# Nanobody interface changes against ribosomal protein eL18

The target is the archaeal large ribosomal subunit protein eL18.

Target sequence: MTKRTGPTNESTKQIIVSLYHASEKNKVKLWRDIAERLQKSSRIIPSVNLSKIEKYAKNETETIIIPGKLLGDGLITKKITVSSLKASKAAIKKLTACGGKYITLEELIKTNPKGKTTRIMA

Starting nanobody, numbered sequentially along the chain: QVQLQESGGGLVQPGGSLRLSCAASGSIDIGYYVGWYRQAPGKQREPVAISYVGDEIKYAEPVKGRFTISRDNAQNKVYLQMNSLKPEDTAVYYCWLKQLPSRRESWGQGTQVTVSS

A model of the two together, with the target as the first chain:
């Protein structure tokens, strides 16, 4: 099958399957939504810089989920938990330096299986 | 759609052992739950052992400690090792899989297991 345009990285495929499983197990549509966004046939994975999180985060209690890559451009002063498929080292460093937290999608599923108090940002 | 074929059923005395095998017609590597269900006469089909994605396995309470599910993704096979068999285990055993994200299910034709002295 030569028309498959979804992710080709084996670890990314496993994360997508884990998200679908989490959706089935916990009866939470959030995980399926994230999986579908990561699986898009266009292969365009969103990138979100810290500046967008700083600008649009409504509070410090929500976990921001990026169905793509977290990038480190811009200022971050809010203490926010961010989860994503990928993150630059600079983004993680800046986020944690201001008291925020970065967790992987796998860690998020494990610690917050019902997806409470989360918001997708793309 | 993946097709499933069971083998290994038969007649066995109480306390005995059987190993059921299920051959899948395609890959069962990533994205498949696989498992075994059984149906005793006059009863509804019930789950026995399910291997979810990763290392997550769930057993029905009456078979815990006696039955072991395993899979060989390289050969597209699913196994059920049944030890310390009891007459209550008598049933038709069905191989089952469920594909994600489609949720498409496939069932085998079933294999009879009879535990009787």
């Amino acid at each position: 099958m030569t028309k498959r345009t979804g992710p080709t990285n084996e670890s990314t495929k496993q994360i997508i399957v884990s998200l679908y499983h989490a959706s089935e197990k916990n009866k939470v549509k959030l995980w399926r939504d994230i999986a579908e966004r990561l699986q898009k046939s266009s292969r365009i994975i969103p990138s979100v810089n810290l500046s967008k999180i700083e600008k649009y985060a409504k509070n410090e209690t929500e976990t921001i989920i990026i169905p793509g890559k977290l990038l480190g451009d811009g200022l971050i002063t809010k203490k926010i938990t961010v989860s994503s498929l990928k993150a630059s080292k600079a983004a993680i460093k800046k986020l944690t330096a201001c008291g925020g937290k970065y967790i992987t999608l796998e860690e998020l599923i494990k610690t917050n299986p019902k997806g409470k108090t989360t918001r997708i940002m793309a | 759609q993946v097709q499933l074929q069971e083998s290994g059923g038969g007649l066995v005395q109480p306390g005995g052992s059987l190993r059921l095998s299920c051959a899948a017609s395609g890959s069962i590597d990533i994205g498949y739950y696989v498992g075994w269900y059984r149906q005793a006469p006059g009863k509804q089909r019930e789950p026995v052992a399910i291997s979810y994605v990763g290392d997550e396995i769930k057993y029905a309470e009456p078979v815990k400690g006696r039955f072991t599910i395993s899979r060989d993704n390289a050969q597209n096979k699913v196994y059920l090792q049944m030890n310390s068999l009891k007459p209550e285990d008598t049933a038709v055993y069905y191989c089952w899989l469920k594909q994600l994200p489609s949720r498409r299910e496939s069932w085998g034709q079933g294999t009879q297991v009879t535990v009787s002295s």

All structures and outcomes described here are computed predictions, not laboratory measurements.

## CDR1, CDR2 and binder position 103

The first mutant combines the binder changes V53L and R103Y and ranks lower than the parent sequence, meaning the best design so far. In the parent, V53 rests against target V17 and H21, while R103 forms a salt bridge with target E24. The mutant cannot be placed reliably on the target, and the effects of its changes cannot be separated.

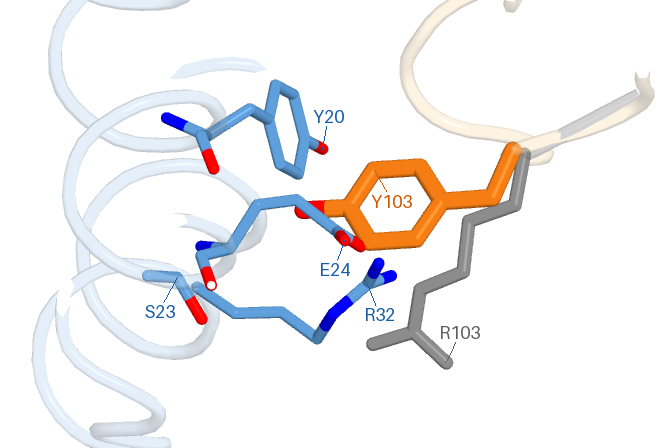
R103Y is overlaid on the parent pose near target Y20, S23, E24 and R32, with the old side chain gray, the new one orange and target residues blue. These views use one predicted model apiece and draw its polar contacts as dashes; the discussion ignores those that don't recur across predictions.

Pairing V53S with R103Y also reduces predicted binding. Serine offers less nonpolar surface to target V17 and H21, and tyrosine lacks the charge that pairs with E24. Either loss could matter, but the binding geometry is uncertain.

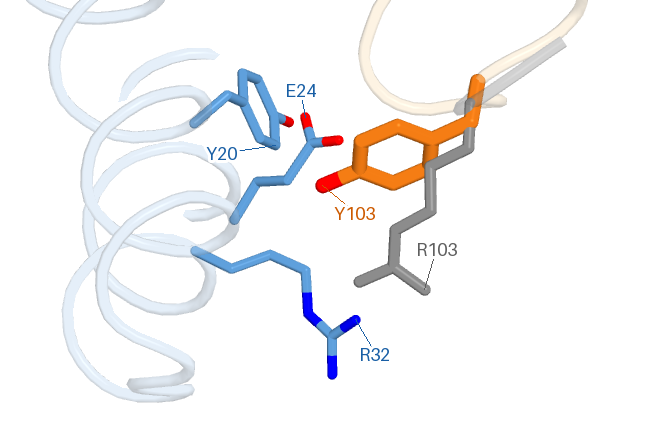
R103Y is shown with target Y20, E24 and R32.

With Y52H alone, computed binding goes down. Binder Y52 lies against target H21, and the smaller, more polar histidine ring may cover it less well, although there is no dependable pose to confirm this.

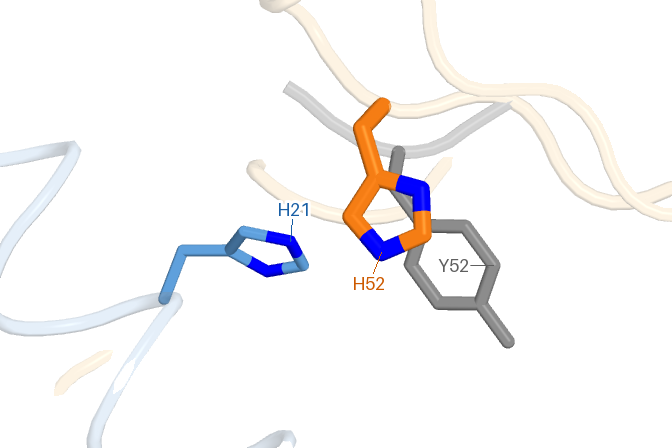
Y52H is overlaid on the parent pose beside target H21.

The I30L and Y33G mutant ranks worse. In the parent's CDR1, I30 touches target Q14 and V17, and Y33 both packs against and hydrogen-bonds to target H21. The new contacts are unresolved. Glycine removes the entire tyrosine side chain, a plausible cost, but leucine's different branching may also contribute.

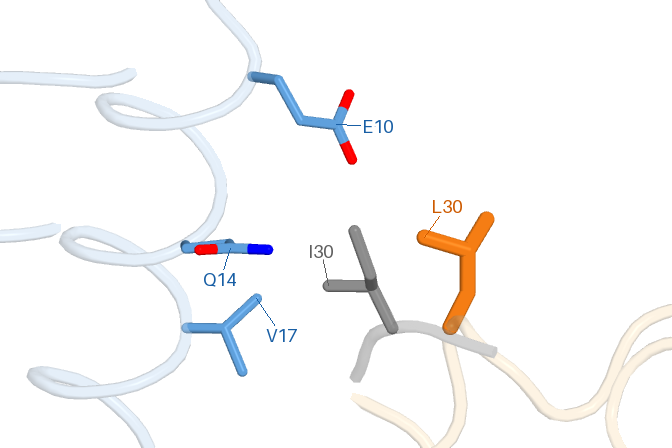
I30L is superimposed on the parent pose with target E10, Q14 and V17.

The V53G mutant is predicted to bind more weakly. It has no reliable pose, but this isolated change suggests that valine's nonpolar contact with target V17 and H21 is useful. Glycine may also loosen CDR2.

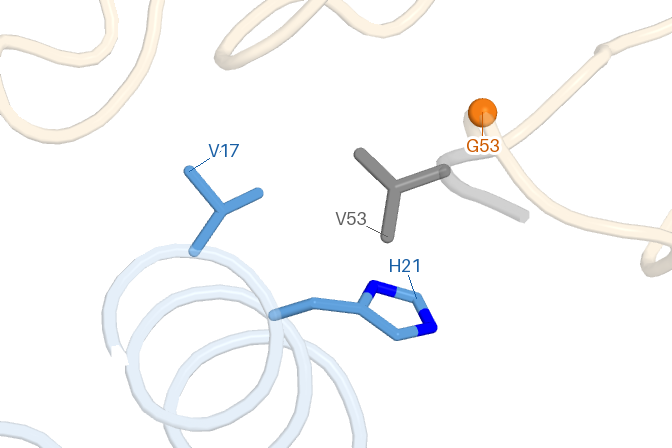
V53G is overlaid on the parent pose near target V17 and H21.

Together, I30T and R103W lower computed binding. Threonine puts a hydroxyl where isoleucine meets target Q14 and V17, and tryptophan cannot replace the salt bridge to target E24. These explanations are tentative because the mutant's placement is unclear.

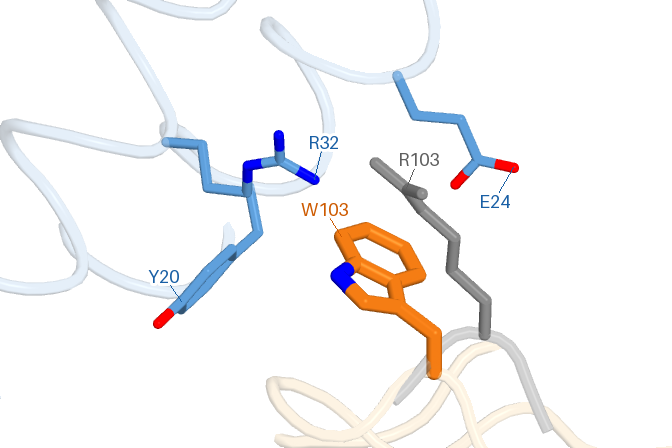
R103W appears with target Y20, E24 and R32.

For Y33N with R103E, predicted binding is reduced. Asparagine lacks the ring that meets target H21. Glutamate at 103 could relieve the repulsion between binder R103 and target R32, but would face the acidic E24. No trustworthy pose shows which effect dominates.

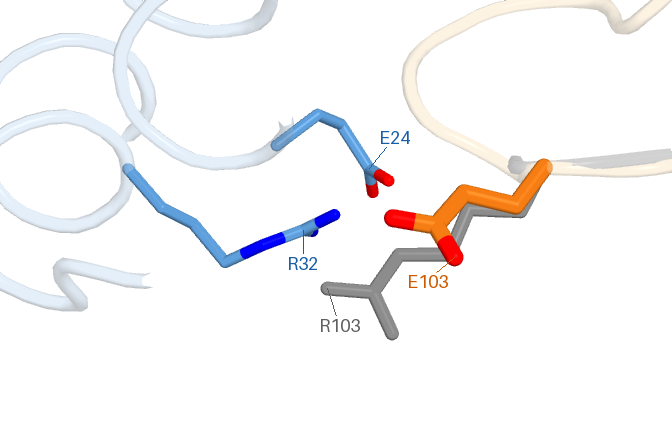
R103E is superimposed on the parent pose with target E24 and R32.

The CDR2 mutant carrying Y52E and V53F ranks lower. Both original residues contact target H21, and V53 also meets V17. Losing the ring at 52 or crowding position 53 could disturb this patch, though the modelled complex is too uncertain to tell.

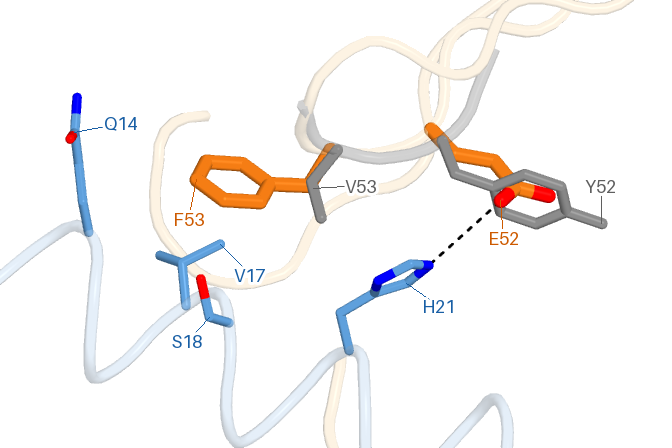
Y52E and V53F are shown with target Q14, V17, S18 and H21.

## CDR3 against target Y20, E24 and R32

L100H reduces predicted binding. Binder L100 sits against the rings of target Y20 and H21, a surface that may suit an aliphatic side chain better than a polar imidazole. The histidine's own contacts cannot be assigned.

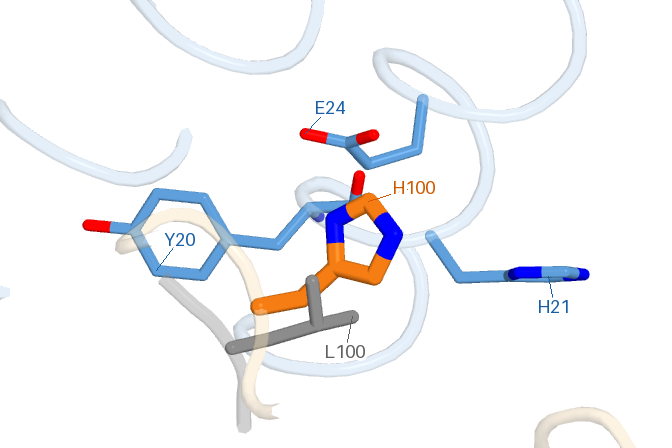
L100H is overlaid on the parent pose near target Y20, H21 and E24.

P101G ranks worse than the parent sequence, which is still the starting nanobody. Proline touches target Y20 and restricts the CDR3 backbone. Glycine probably gives up both packing and rigidity, and the mutant has no well-defined pose.

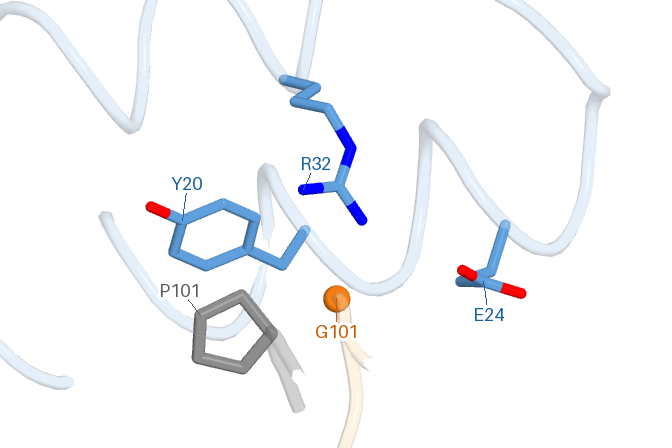
P101G is superimposed on the parent pose with target Y20, E24 and R32.

P101R improves predicted binding. Arginine keeps the contact with target Y20, reaches Q39 and makes a backbone hydrogen bond with R32. Binder L100 also gains a backbone hydrogen bond with target R32, while binder R103 stops packing against E24 but retains its salt bridge. The longer reach and added bonds plausibly outweigh the loss of proline's rigidity. This mutant becomes the parent sequence.

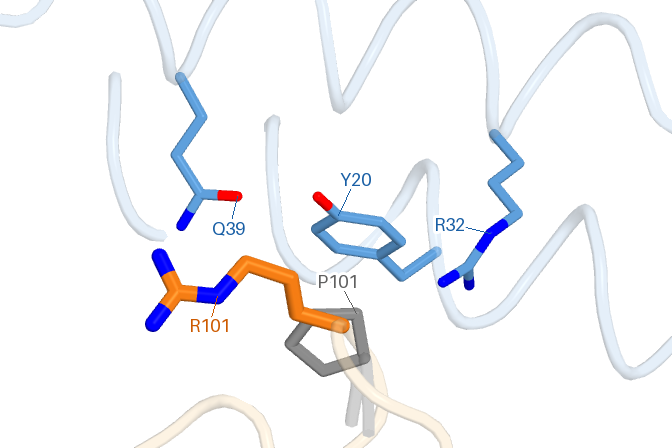
P101R is shown with target Y20, R32 and Q39.

On this background, R103H lowers computed binding. Histidine hydrogen-bonds to target E24 and R32 and still packs against R32, but the salt bridge to E24 is gone. That charge pair appears to be worth more than relief from the nearby positive charge of R32.

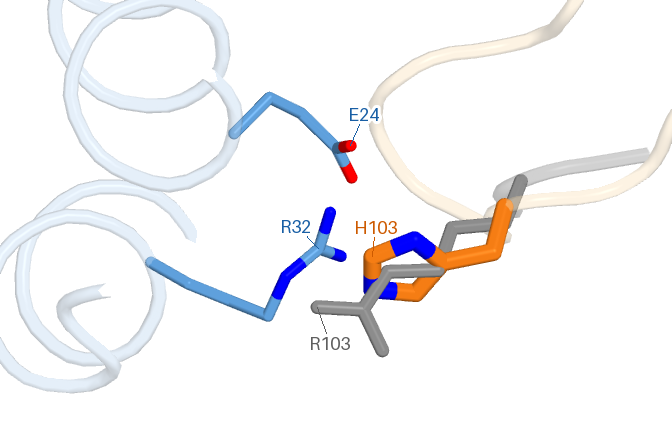
R103H appears beside target E24 and R32.

The R101V and R103D mutant is predicted to bind far more weakly. Valine is probably too short to span target Y20 and Q39, and aspartate would turn the attraction to E24 into repulsion. Without a credible pose, the drop cannot be divided between them.

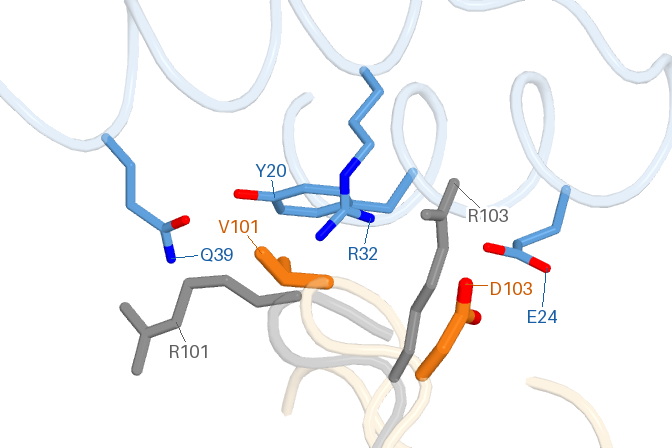
R101V and R103D are overlaid on the parent pose with target Y20, E24, R32 and Q39.

With K98Y, computed binding goes up. Lysine's salt bridge to target E24 gives way to a hydrogen bond and packing against the same residue. Since binder R103 already offers E24 a positive partner, a ring with a hydroxyl may be more useful here than another charge. K98Y is carried forward with P101R.

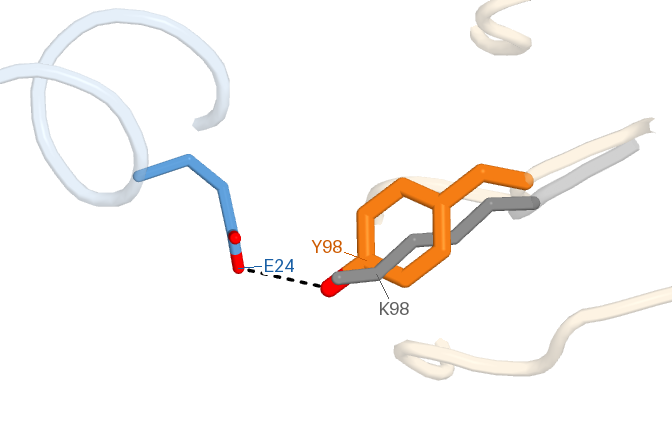
K98Y is shown with target E24.

## The loops along the target helix from K13 to K25

E56I ranks far lower than the parent sequence. Binder E56 hydrogen-bonds to target H21, and in the starting design it also pairs with K25. An isoleucine side chain can do neither, which may explain the result, although the mutant's position on the target is unresolved.

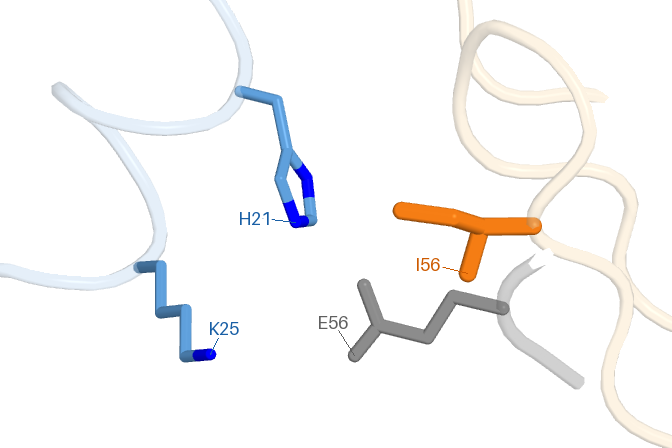
E56I appears with target H21 and K25.

The G31F and Q99N mutant is predicted to bind more tightly. Glycine only grazes target V17, whereas phenylalanine lies across K13, I16, V17 and Y20. Binder position 99 makes no persistent contact before or after. The new nonpolar packing is the likelier explanation, but neither change is tested alone. Both enter the parent sequence.

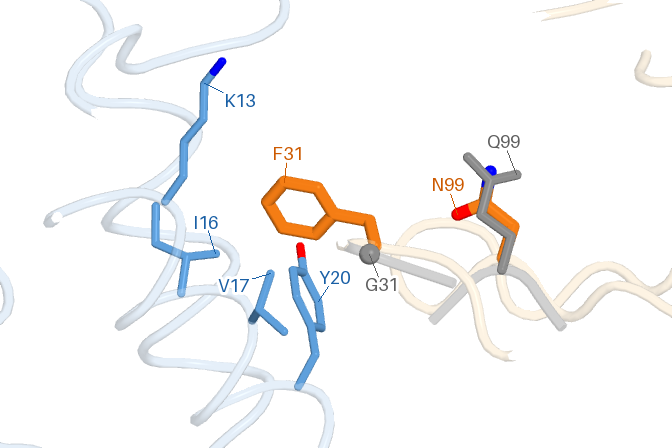
G31F and Q99N are shown with target K13, I16, V17 and Y20.

Combining E56D with L100V reduces predicted binding. The shorter aspartate keeps the charge but loses the hydrogen bond, scarcely reaching target H21. Valine preserves the Y20 contact and the backbone bond with target R32, and adds packing against E24. The contacts point toward lost reach at 56, without excluding a cost at 100.

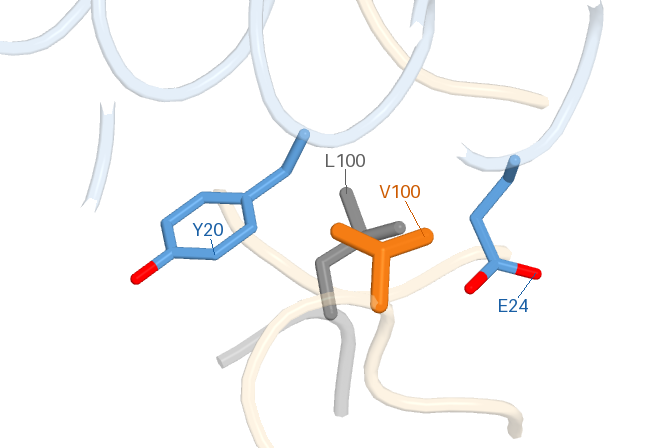
L100V appears beside target Y20 and E24.

Y98N ranks worse. Tyrosine packs against and hydrogen-bonds to target E24, whereas asparagine makes no lasting contact with the target. A polar group alone seems insufficient when the side chain is this short.

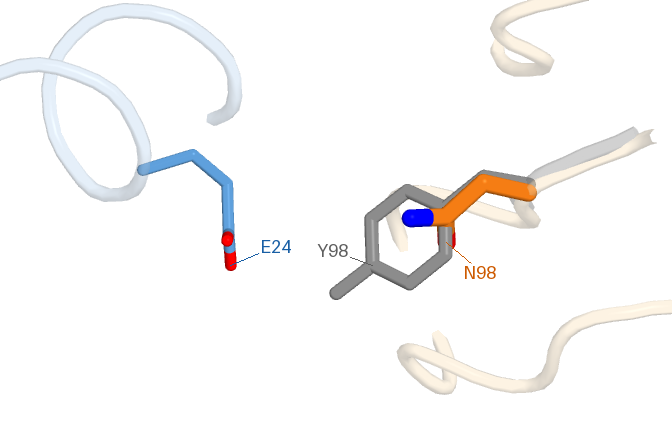
Y98N is shown with target E24.

With I30V and F31T, computed binding goes down sharply. Binder position 30 loses target K13 and Q14 and keeps only V17. Threonine at 31 merely brushes V17, giving up phenylalanine's contacts with K13, I16 and Y20. Shrinking both side chains appears to strip away much of CDR1's packing on the helix.

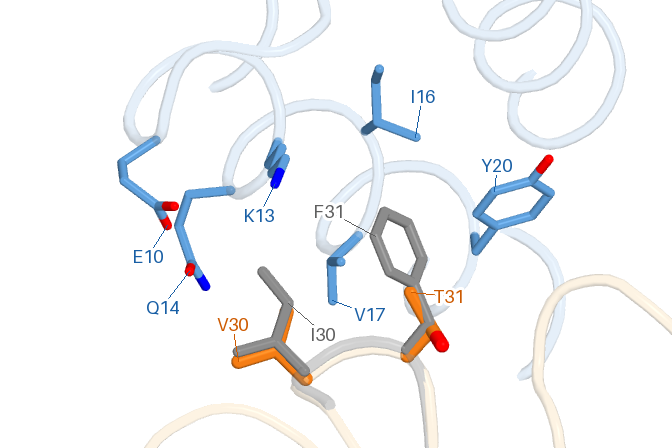
I30V and F31T are shown with target E10, K13, Q14, I16, V17 and Y20.

## The interface as a whole

The best design carries G31F, K98Y, Q99N and P101R. It ranks far higher than the starting nanobody, and its interface is predicted with moderate confidence.

Final sequence: QVQLQESGGGLVQPGGSLRLSCAASGSIDIFYYVGWYRQAPGKQREPVAISYVGDEIKYAEPVKGRFTISRDNAQNKVYLQMNSLKPEDTAVYYCWLYNLRSRRESWGQGTQVTVSS

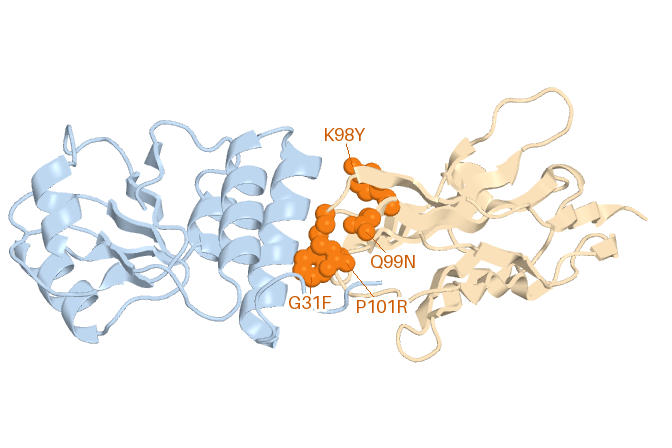
The final complex is shown with the target pale blue, the binder pale orange and the side chains that differ from the start as orange spheres.

The predictions favor a binder that covers the target helix with nonpolar and aromatic side chains and supplies polar partners for H21 and E24. In CDR1, this means substantial hydrophobic residues, I30 and F31, over the target surface from K13 to Y20. Around target H21, the favored set is binder Y33 and Y52 for ring packing, a compact nonpolar V53, and E56, which is long enough to form a hydrogen bond. The evidence for positions 30, 31 and 33 comes only from paired changes.

In CDR3, the predictions favor tyrosine at 98 and arginine at 103 as partners for target E24, leucine at 100 against Y20, and arginine at 101 reaching Y20 and Q39. Backbone hydrogen bonds link binder positions 100 and 101 to target R32. Binder N99 has no demonstrated role.

The changes to avoid are glycine at 53 or 101, histidine at 52 or 100, a nonpolar residue such as isoleucine at 56, and a short side chain at 98. Shortening 56, or 30 and 31 together, also appears unfavorable. Every mutant that replaces binder R103 ranks lower, so the predictions support keeping its positive charge despite the nearby target R32.